# Designing a minibinder for a winged helix-turn-helix protein

The target was a winged helix-turn-helix domain-containing protein.

Target sequence: MPLKPLKRNSQCARLLEYLQAGGSVTSFEAYAKFGITQLAARITELEGRGVVIARAGEENNGARYVRYSMGVEA

Starting binder: DDNDDDEERIRFFEYIVNLMLEFLDGRISADEAASRMAKALSRFPRYGSEVIALLRELVAEQGSEDYDPFVDFIVRLIRDNLDLDDD

This is the structural model for those sequences.
């Protein structure tokens, strides 16, 4: 349903829209793009709604982290 | 004025997180990221504990069991460069 521009719901909506467009995101990227500090919780909320989200481990410069995506179908 | 403080705070934390992104992308070293963070905090020392809390929270979202020693290194460099005296 359209309409209720909510702070937390707006975060989930923007995140879903970005992922549906073929984007991927880490926790630091989610903060930089959407102001999300609890990305895993937002991902869990999307999965609870039936959205399928892939997780990939990445490692750069000695830091290990997870990248979330929906995969590109188009 | 309060709106200006809110925007300043948002821009400051975005800058900090963007430095971390550059480090994770391999564009800058950990030392360079920490140096730039310390310089920014020297202008706004009141954000020091919040920066540390944010970085720990964002790292915890990535891997819960193993503490990331690079984040611990960044936190130490920030504190050392800020000369924090609080007990």
């Amino acid at each position: 349903m359209p309409l209720k521009p909510l702070k937390r719901n707006s975060q989930c909506a923007r995140l879903l829209e970005y992922l549906q467009a073929g984007g991927s995101v880490t926790s630091f990227e989610a903060y930089a793009k959407f102001g999300i500090t609890q990305l895993a919780a937002r991902i869990t909320e999307l999965e609870g709604r039936g959205v399928v989200i892939a997780r990939a481990g990445e490692e750069n410069n000695g830091a290990r982290y997870v990248r979330y995506s929906m995969g590109v179908e188009a | 004025d309060d709106n200006d403080d809110d925007e300043e705070r948002i821009r400051f934390f975005e800058y900090i997180v963007n430095l971390m992104l550059e480090f994770l992308d391999g564009r800058i070293s950990a030392d360079e990221a920490a140096s730039r963070m310390a310089k920014a905090l020297s202008r706004f020392p009141r954000y020091g504990s919040e920066v540390i809390a944010l970085l720990r929270e964002l790292v915890a979202e990535q891997g819960s069991e193993d503490y990331d020693p690079f984040v611990d290194f960044i936190v130490r460099l920030i504190r050392d460069n800020l000369d924090l005296d609080d007990d």

All structures and binding effects described here were computed, not measured.

## 1. L54N, E57N

The first mutant put asparagine at two positions in binder helix 3. The starting design, which was the initial template, had no reliable placement on the target, so neither old residue had assignable contacts. The pair was predicted to bind worse. Placement stayed uncertain, though asparagine's low helix propensity may have been a liability.

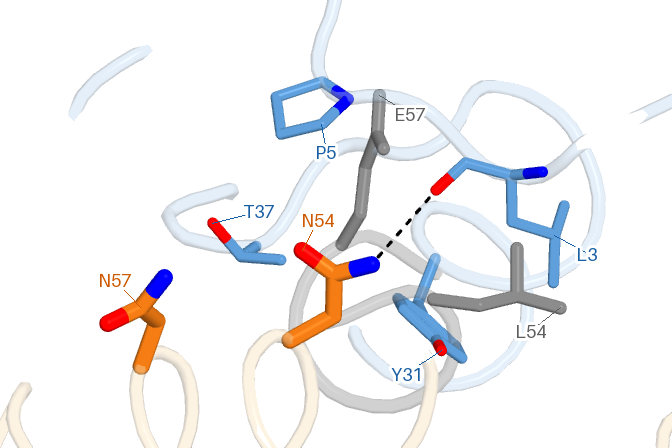
L54N and E57N near target Y31 and T37, with the old binder overlaid on the new pose (old side chains gray, new ones orange, target residues blue). Here and below, any dashes link polar atoms that lie close in one sampled model; the text goes by what most predictions agree on, which may be fewer bonds.

## 2. L58K

Binder L58, also in helix 3 and without known partners, became lysine. Predicted binding got worse. No dependable pose emerged, but a charge may have been unwelcome where a hydrophobic side chain had been.

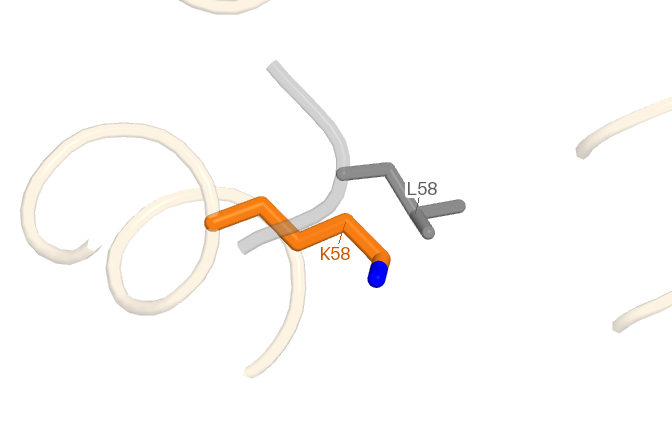
L58K with the old binder overlaid on the new pose and no target residue close enough to draw.

## 3. V17T, I28V, L58F, Q62V

These substitutions covered binder helix 1 (V17), a loop (I28) and helix 3 (L58, Q62), all still without defined contacts. Together they were predicted to bind worse. The complex remained unresolved, and no single change could be blamed.

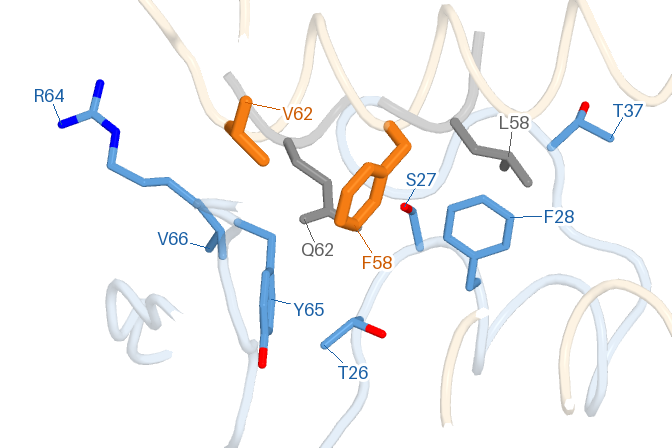
L58F and Q62V near target S27, F28, T37 and Y65.

## 4. E14N, V17Q

Amides replaced an acid and a small hydrophobe in binder helix 1, neither with an established partner. The prediction was for worse binding, with no trustworthy contacts to explain it.

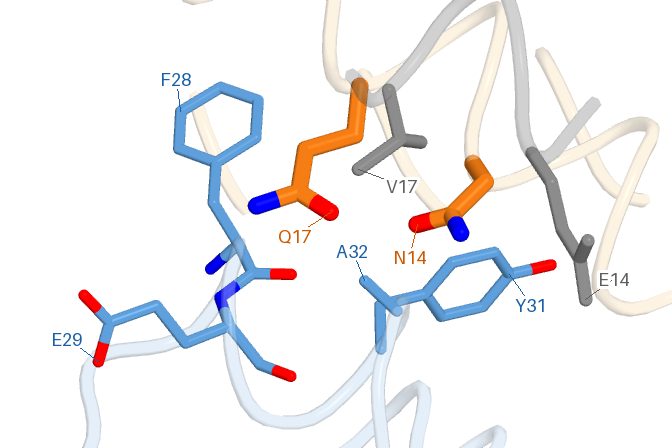
V17Q and E14N near target F28, E29, Y31 and A32.

## 5. L58V

Binder L58, its contacts still unknown, was shortened to valine. This mutant was expected to bind worse and found no settled position. Valine kept the hydrophobic character, so the cost may have come from its shorter reach or poorer fit in a helix.

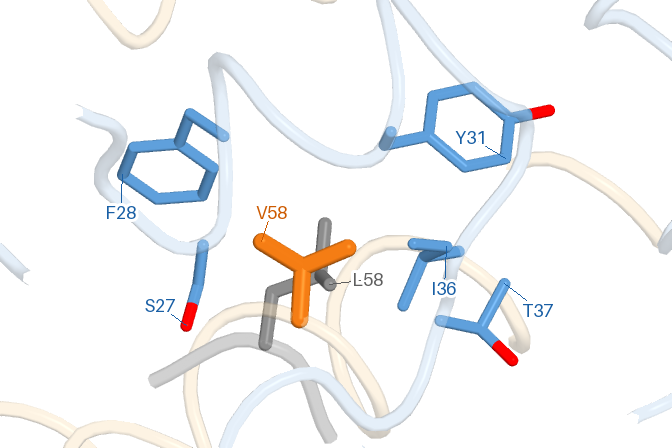
L58V near target F28, Y31 and T37.

## 6. V17I, L55M, E57R, L58I

Three conservative hydrophobic swaps accompanied a charge reversal at binder E57, again with no known contacts to lose. Modelled binding was worse than the template's. The docking was too uncertain to show why.

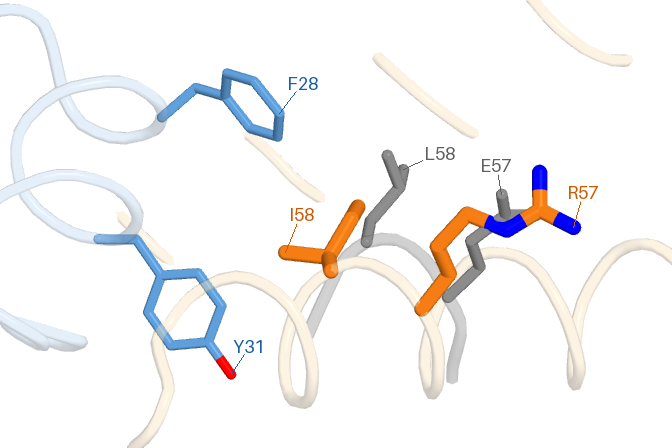
L58I and E57R near target F28 and Y31, with the old binder overlaid on the new pose.

## 7. F13L, E14D, E57Q, F70R

This mutant removed phenylalanines from binder helices 1 and 4 and altered two glutamates, none with an identified partner. It was predicted to bind worse, and the model offered no interface to interpret.

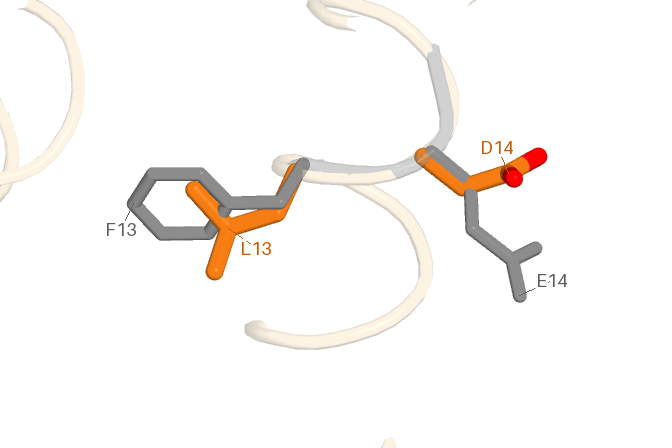
E14D and F13L with the old binder overlaid on the new pose and no target residue within drawing range.

## 8. F13D, V17W, F23S, E61H

Three substitutions fell in binder helix 1 and one in helix 3, where the old contacts were likewise undefined. Worse binding was predicted. Lacking a credible pose, the changes could not be judged separately, and the starting design remained the template.

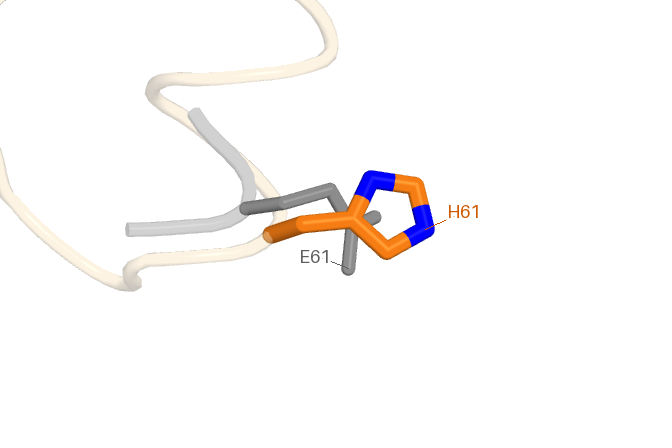
E61H with the old binder overlaid on the new pose and no target residue near enough to show.

## 9. E61D, F70Q

Binder E61 in helix 3 was shortened to aspartate, and F70 in helix 4 became glutamine. Neither had assignable contacts beforehand. The mutant was predicted to bind better and became the template.

A defined interface now appeared. Binder D61 hydrogen-bonded to target S27 and the backbone of L39 and A40, and lay against Q38, L39 and A40. Binder Q70 only grazed target N61 and G62. Backbone NH groups at the start of a helix are good partners for a short carboxylate, which made D61 the likelier contributor, although the two changes were not tested separately.

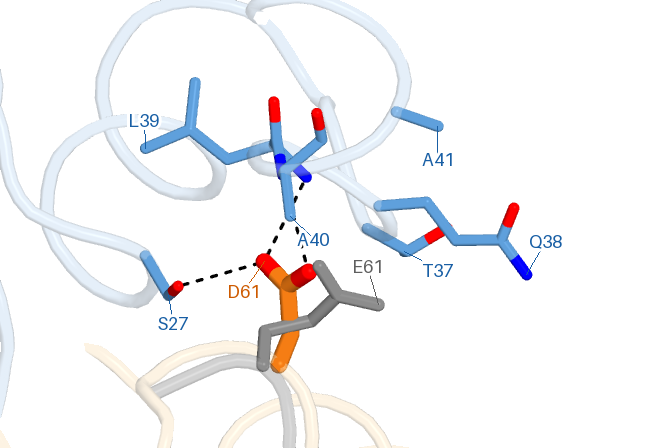
E61D beside target S27, Q38, L39 and A40.

## 10. R36K

Binder R36 in helix 2 made no persistent contact with the target. With lysine there, predicted binding was better, and the substitution was kept. K36 also stayed clear of the target, so the contacts did not explain the gain.

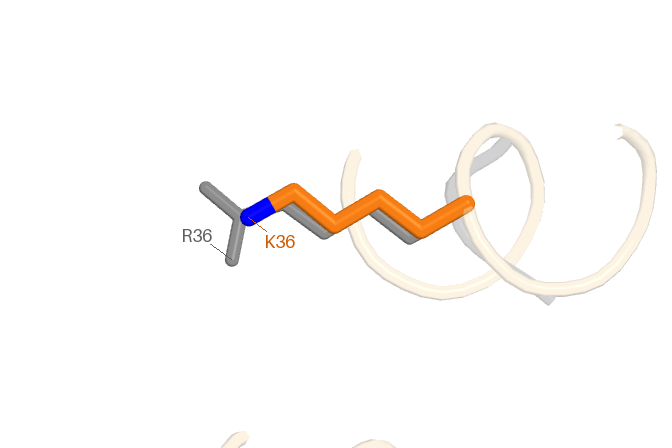
R36K, with no target residue close enough to draw.

## 11. V17F

Binder V17, which rested against target Y31, was enlarged to phenylalanine. The mutant was predicted to bind far worse. The defined pose disappeared, probably because the ring could not fit the space valine had filled beside Y31.

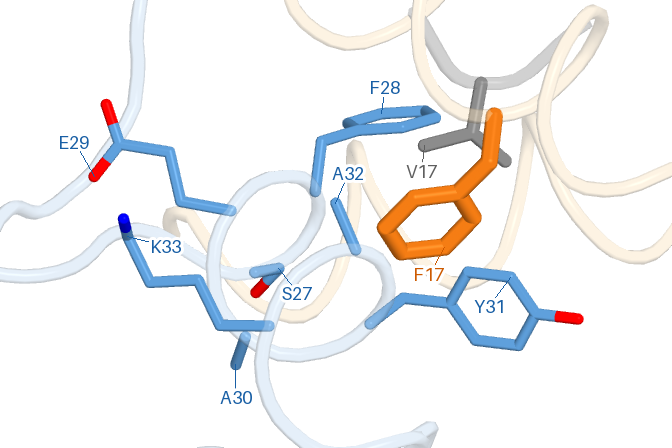
V17F overlaid on the earlier design's pose, near target F28, Y31 and A32.

## 12. R9K, F23Q, D61G, S64N

Binder R9 had no lasting contact, but F23 touched target N61 and hydrogen-bonded to it through the backbone. Binder D61 held target S27, L39 and A40, while loop residue S64 bonded to the backbone of target R64. Computed binding became far worse.

The binder could no longer be placed reliably. Glycine removed the carboxylate anchor and may have loosened helix 3, making D61G a strong suspect, though the other changes could have contributed.

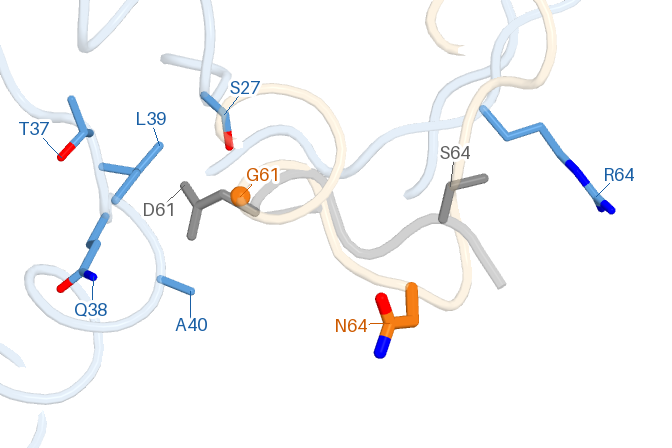
D61G and S64N overlaid on the earlier design's pose, near target S27, L39, A40 and R64.

## 13. L21I, L24N, L55M, L58D

All four binder leucines touched target F28. L21 also met target E29, L24 met Y65 and made a backbone hydrogen bond to N60, and L58 reached Y31 and T37. The combination was predicted to bind far worse.

No dependable pose survived. Putting polar groups into this hydrophobic cluster was the likely problem, especially a charged aspartate against the target's aromatic rings.

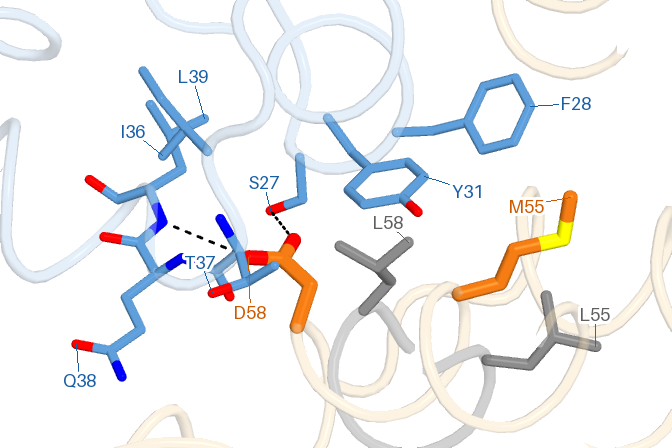
L58D and L55M near target F28, Y31 and T37.

## 14. E14V, L21I, L24T, V59I

Binder E14 had no steady partner, whereas L21, L24 and V59 surrounded target F28, with L21 also on E29 and L24 on Y65 and N60. This set was predicted to bind better and became the template.

Binder V14 now touched target A32, I21 kept F28 and E29, I59 kept F28, and T24 retained only Y65. Binder F23 lost its side-chain contact with target N61, I28 lost its backbone bond to that residue, and L55 left F28. Added hydrophobic surface at V14 and I59 may have outweighed these losses. The result also suggested that L21I had not been the main problem in mutant 13.

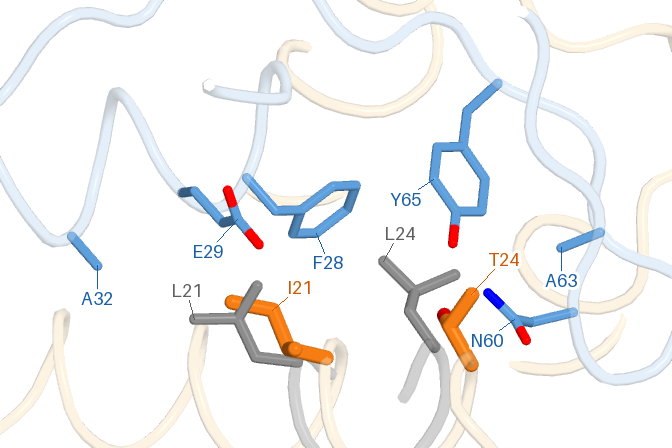
L24T and L21I near target F28, E29, N60 and Y65.

## 15. D6G, R9H, F23K, I59V

Binder D6 and R9 made no regular contacts, F23 bonded through its backbone to target N61, and I59 leaned on target F28. The prediction was for far worse binding.

The pose became unreliable. Valine had been tolerated at position 59 earlier, so F23K seemed a likelier cause, perhaps because the ring supported the binder's fold. Every mutant that replaced F23 fared worse in the predictions, but none changed it alone.

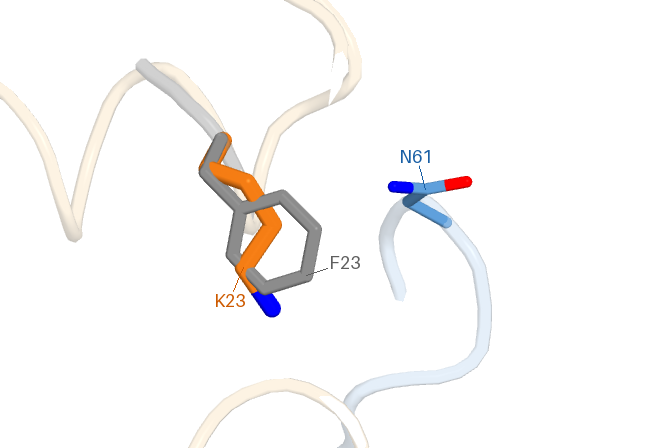
F23K overlaid on the earlier design's pose, beside target N61.

## 16. F13K

Binder F13 in helix 1, which lay against target Y31, became lysine. Better binding was predicted, and K13 was carried forward.

Lysine still touched Y31, plausibly using its methylene chain while leaving the charge in water. Elsewhere, binder E7 gained contact with target L3, V14 with M1, and F23 again with N61. Helix 1 may have settled closer to the target's N-terminus.

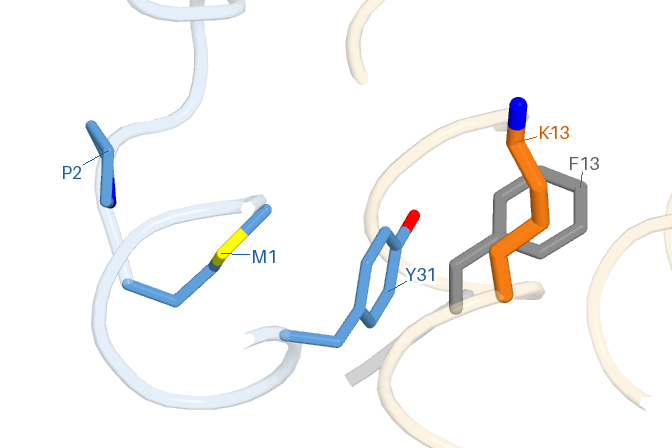
F13K near target M1, P2 and Y31.

## 17. E57V, Q62A, V71F, N81A

Binder E57 touched and hydrogen-bonded to target T37, and Q62 lay against target S27, F28 and Y65. Binder V71 and N81 in helix 4 had no steady contacts. The mutant was expected to bind better and took over as the template.

Binder V57 touched T37 without the hydrogen bond. A62 kept F28 and used its backbone to bond to target S27 and the backbone of V66. F71 reached target F28 and A63, while A81 stayed out of contact. Binder F23 also gained target A63, and new hydrogen bonds joined the D61 backbone to target S27 and Q70 to the backbone of target N61. Alanine may have allowed a closer approach while phenylalanine filled nearby space, but neither was tested alone.

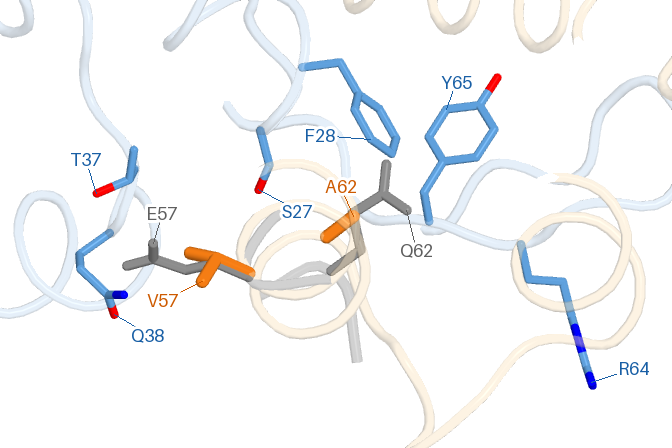
Q62A and E57V near target S27, F28, T37 and Y65.

## 18. D4E, D6E, D25R, G63T

Binder D4 and D6 had no stable partners, D25 in helix 1 sat near the like charge of target E29, and G63 just brushed target V66. Predicted binding was better, so all four substitutions were retained.

Binder R25 formed a salt bridge with target E29, and F71 gained target Y65. E4 and E6 remained out of contact, and T63 only skimmed target R64. Turning repulsion into attraction was the most plausible explanation, though D25R was not isolated.

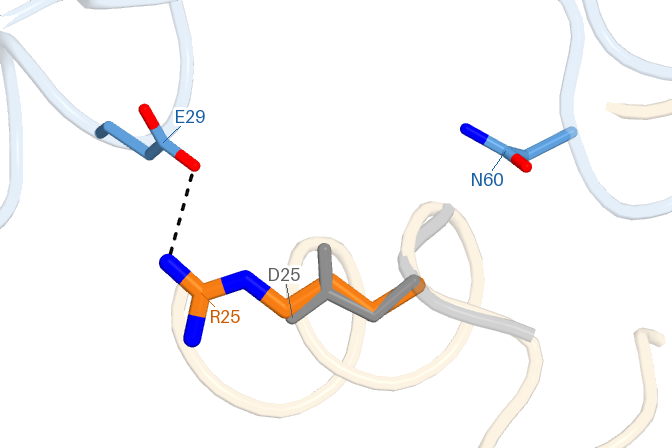
D25R near target E29 and N60.

## 19. A62H

Binder A62, which touched target F28 and made backbone bonds to S27 and V66, became histidine. This mutant was predicted to bind far worse.

H62 kept those interactions and also pressed against target S27 and Y65, but binder Q70 lost contact with target A63 and F71 with Y65. The rigid ring may have crowded helix 4 away from the target. Flexible glutamine had been tolerated here before F71 was introduced, so the limit may have depended on shape and neighbours.

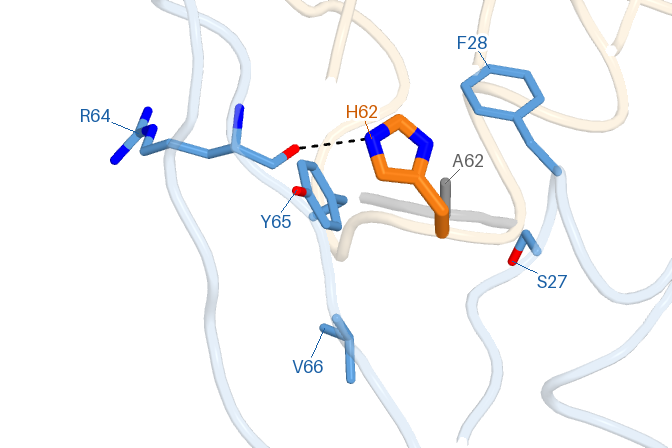
A62H among target S27, F28, R64, Y65 and V66.

## What the predictions favored

Mutant 18 was the best design overall, with a confidently modelled interface and far better predicted binding than the start.

Final binder: DDNEDEEERIRFKVYIVNLMIEFTRGRISADEAASKMAKALSRFPRYGSEVIALLRVLIADATSEDYDPQFDFIVRLIRDALDLDDD

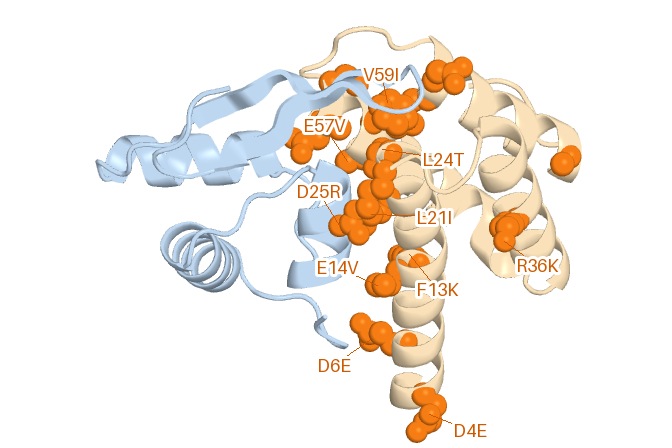
The whole final complex, with the target pale blue, the binder pale orange and side chains that differ from the start as orange spheres.

The predictions favored a hydrophobic cradle for target F28, built from binder V17, M20, I21, T24, L58, I59, A62 and F71. Neighbouring target Y31 was covered by binder K13, V17, L54 and L58. Compact valine suited position 17 and leucine suited 58, where every mutant carrying a replacement was predicted to bind worse.

Polar contacts surrounded this core. The models favored aspartate at binder 61 for target S27 and the L39 and A40 backbone, and a positive charge at binder 25 opposite target E29. Binder F23, I28, D68, Q70 and F71 engaged the target's N61–Y65 stretch, often through backbone hydrogen bonds, while small A62 bonded to the backbone of target V66. At the other edge, binder E7, I10 and V14 covered target M1 and L3.

The clearest things to avoid, by these predictions, were rings at binder positions 17 and 62. Evidence from combined substitutions also argued against a charge at 58, an acid at 25, and giving up F23 or D61.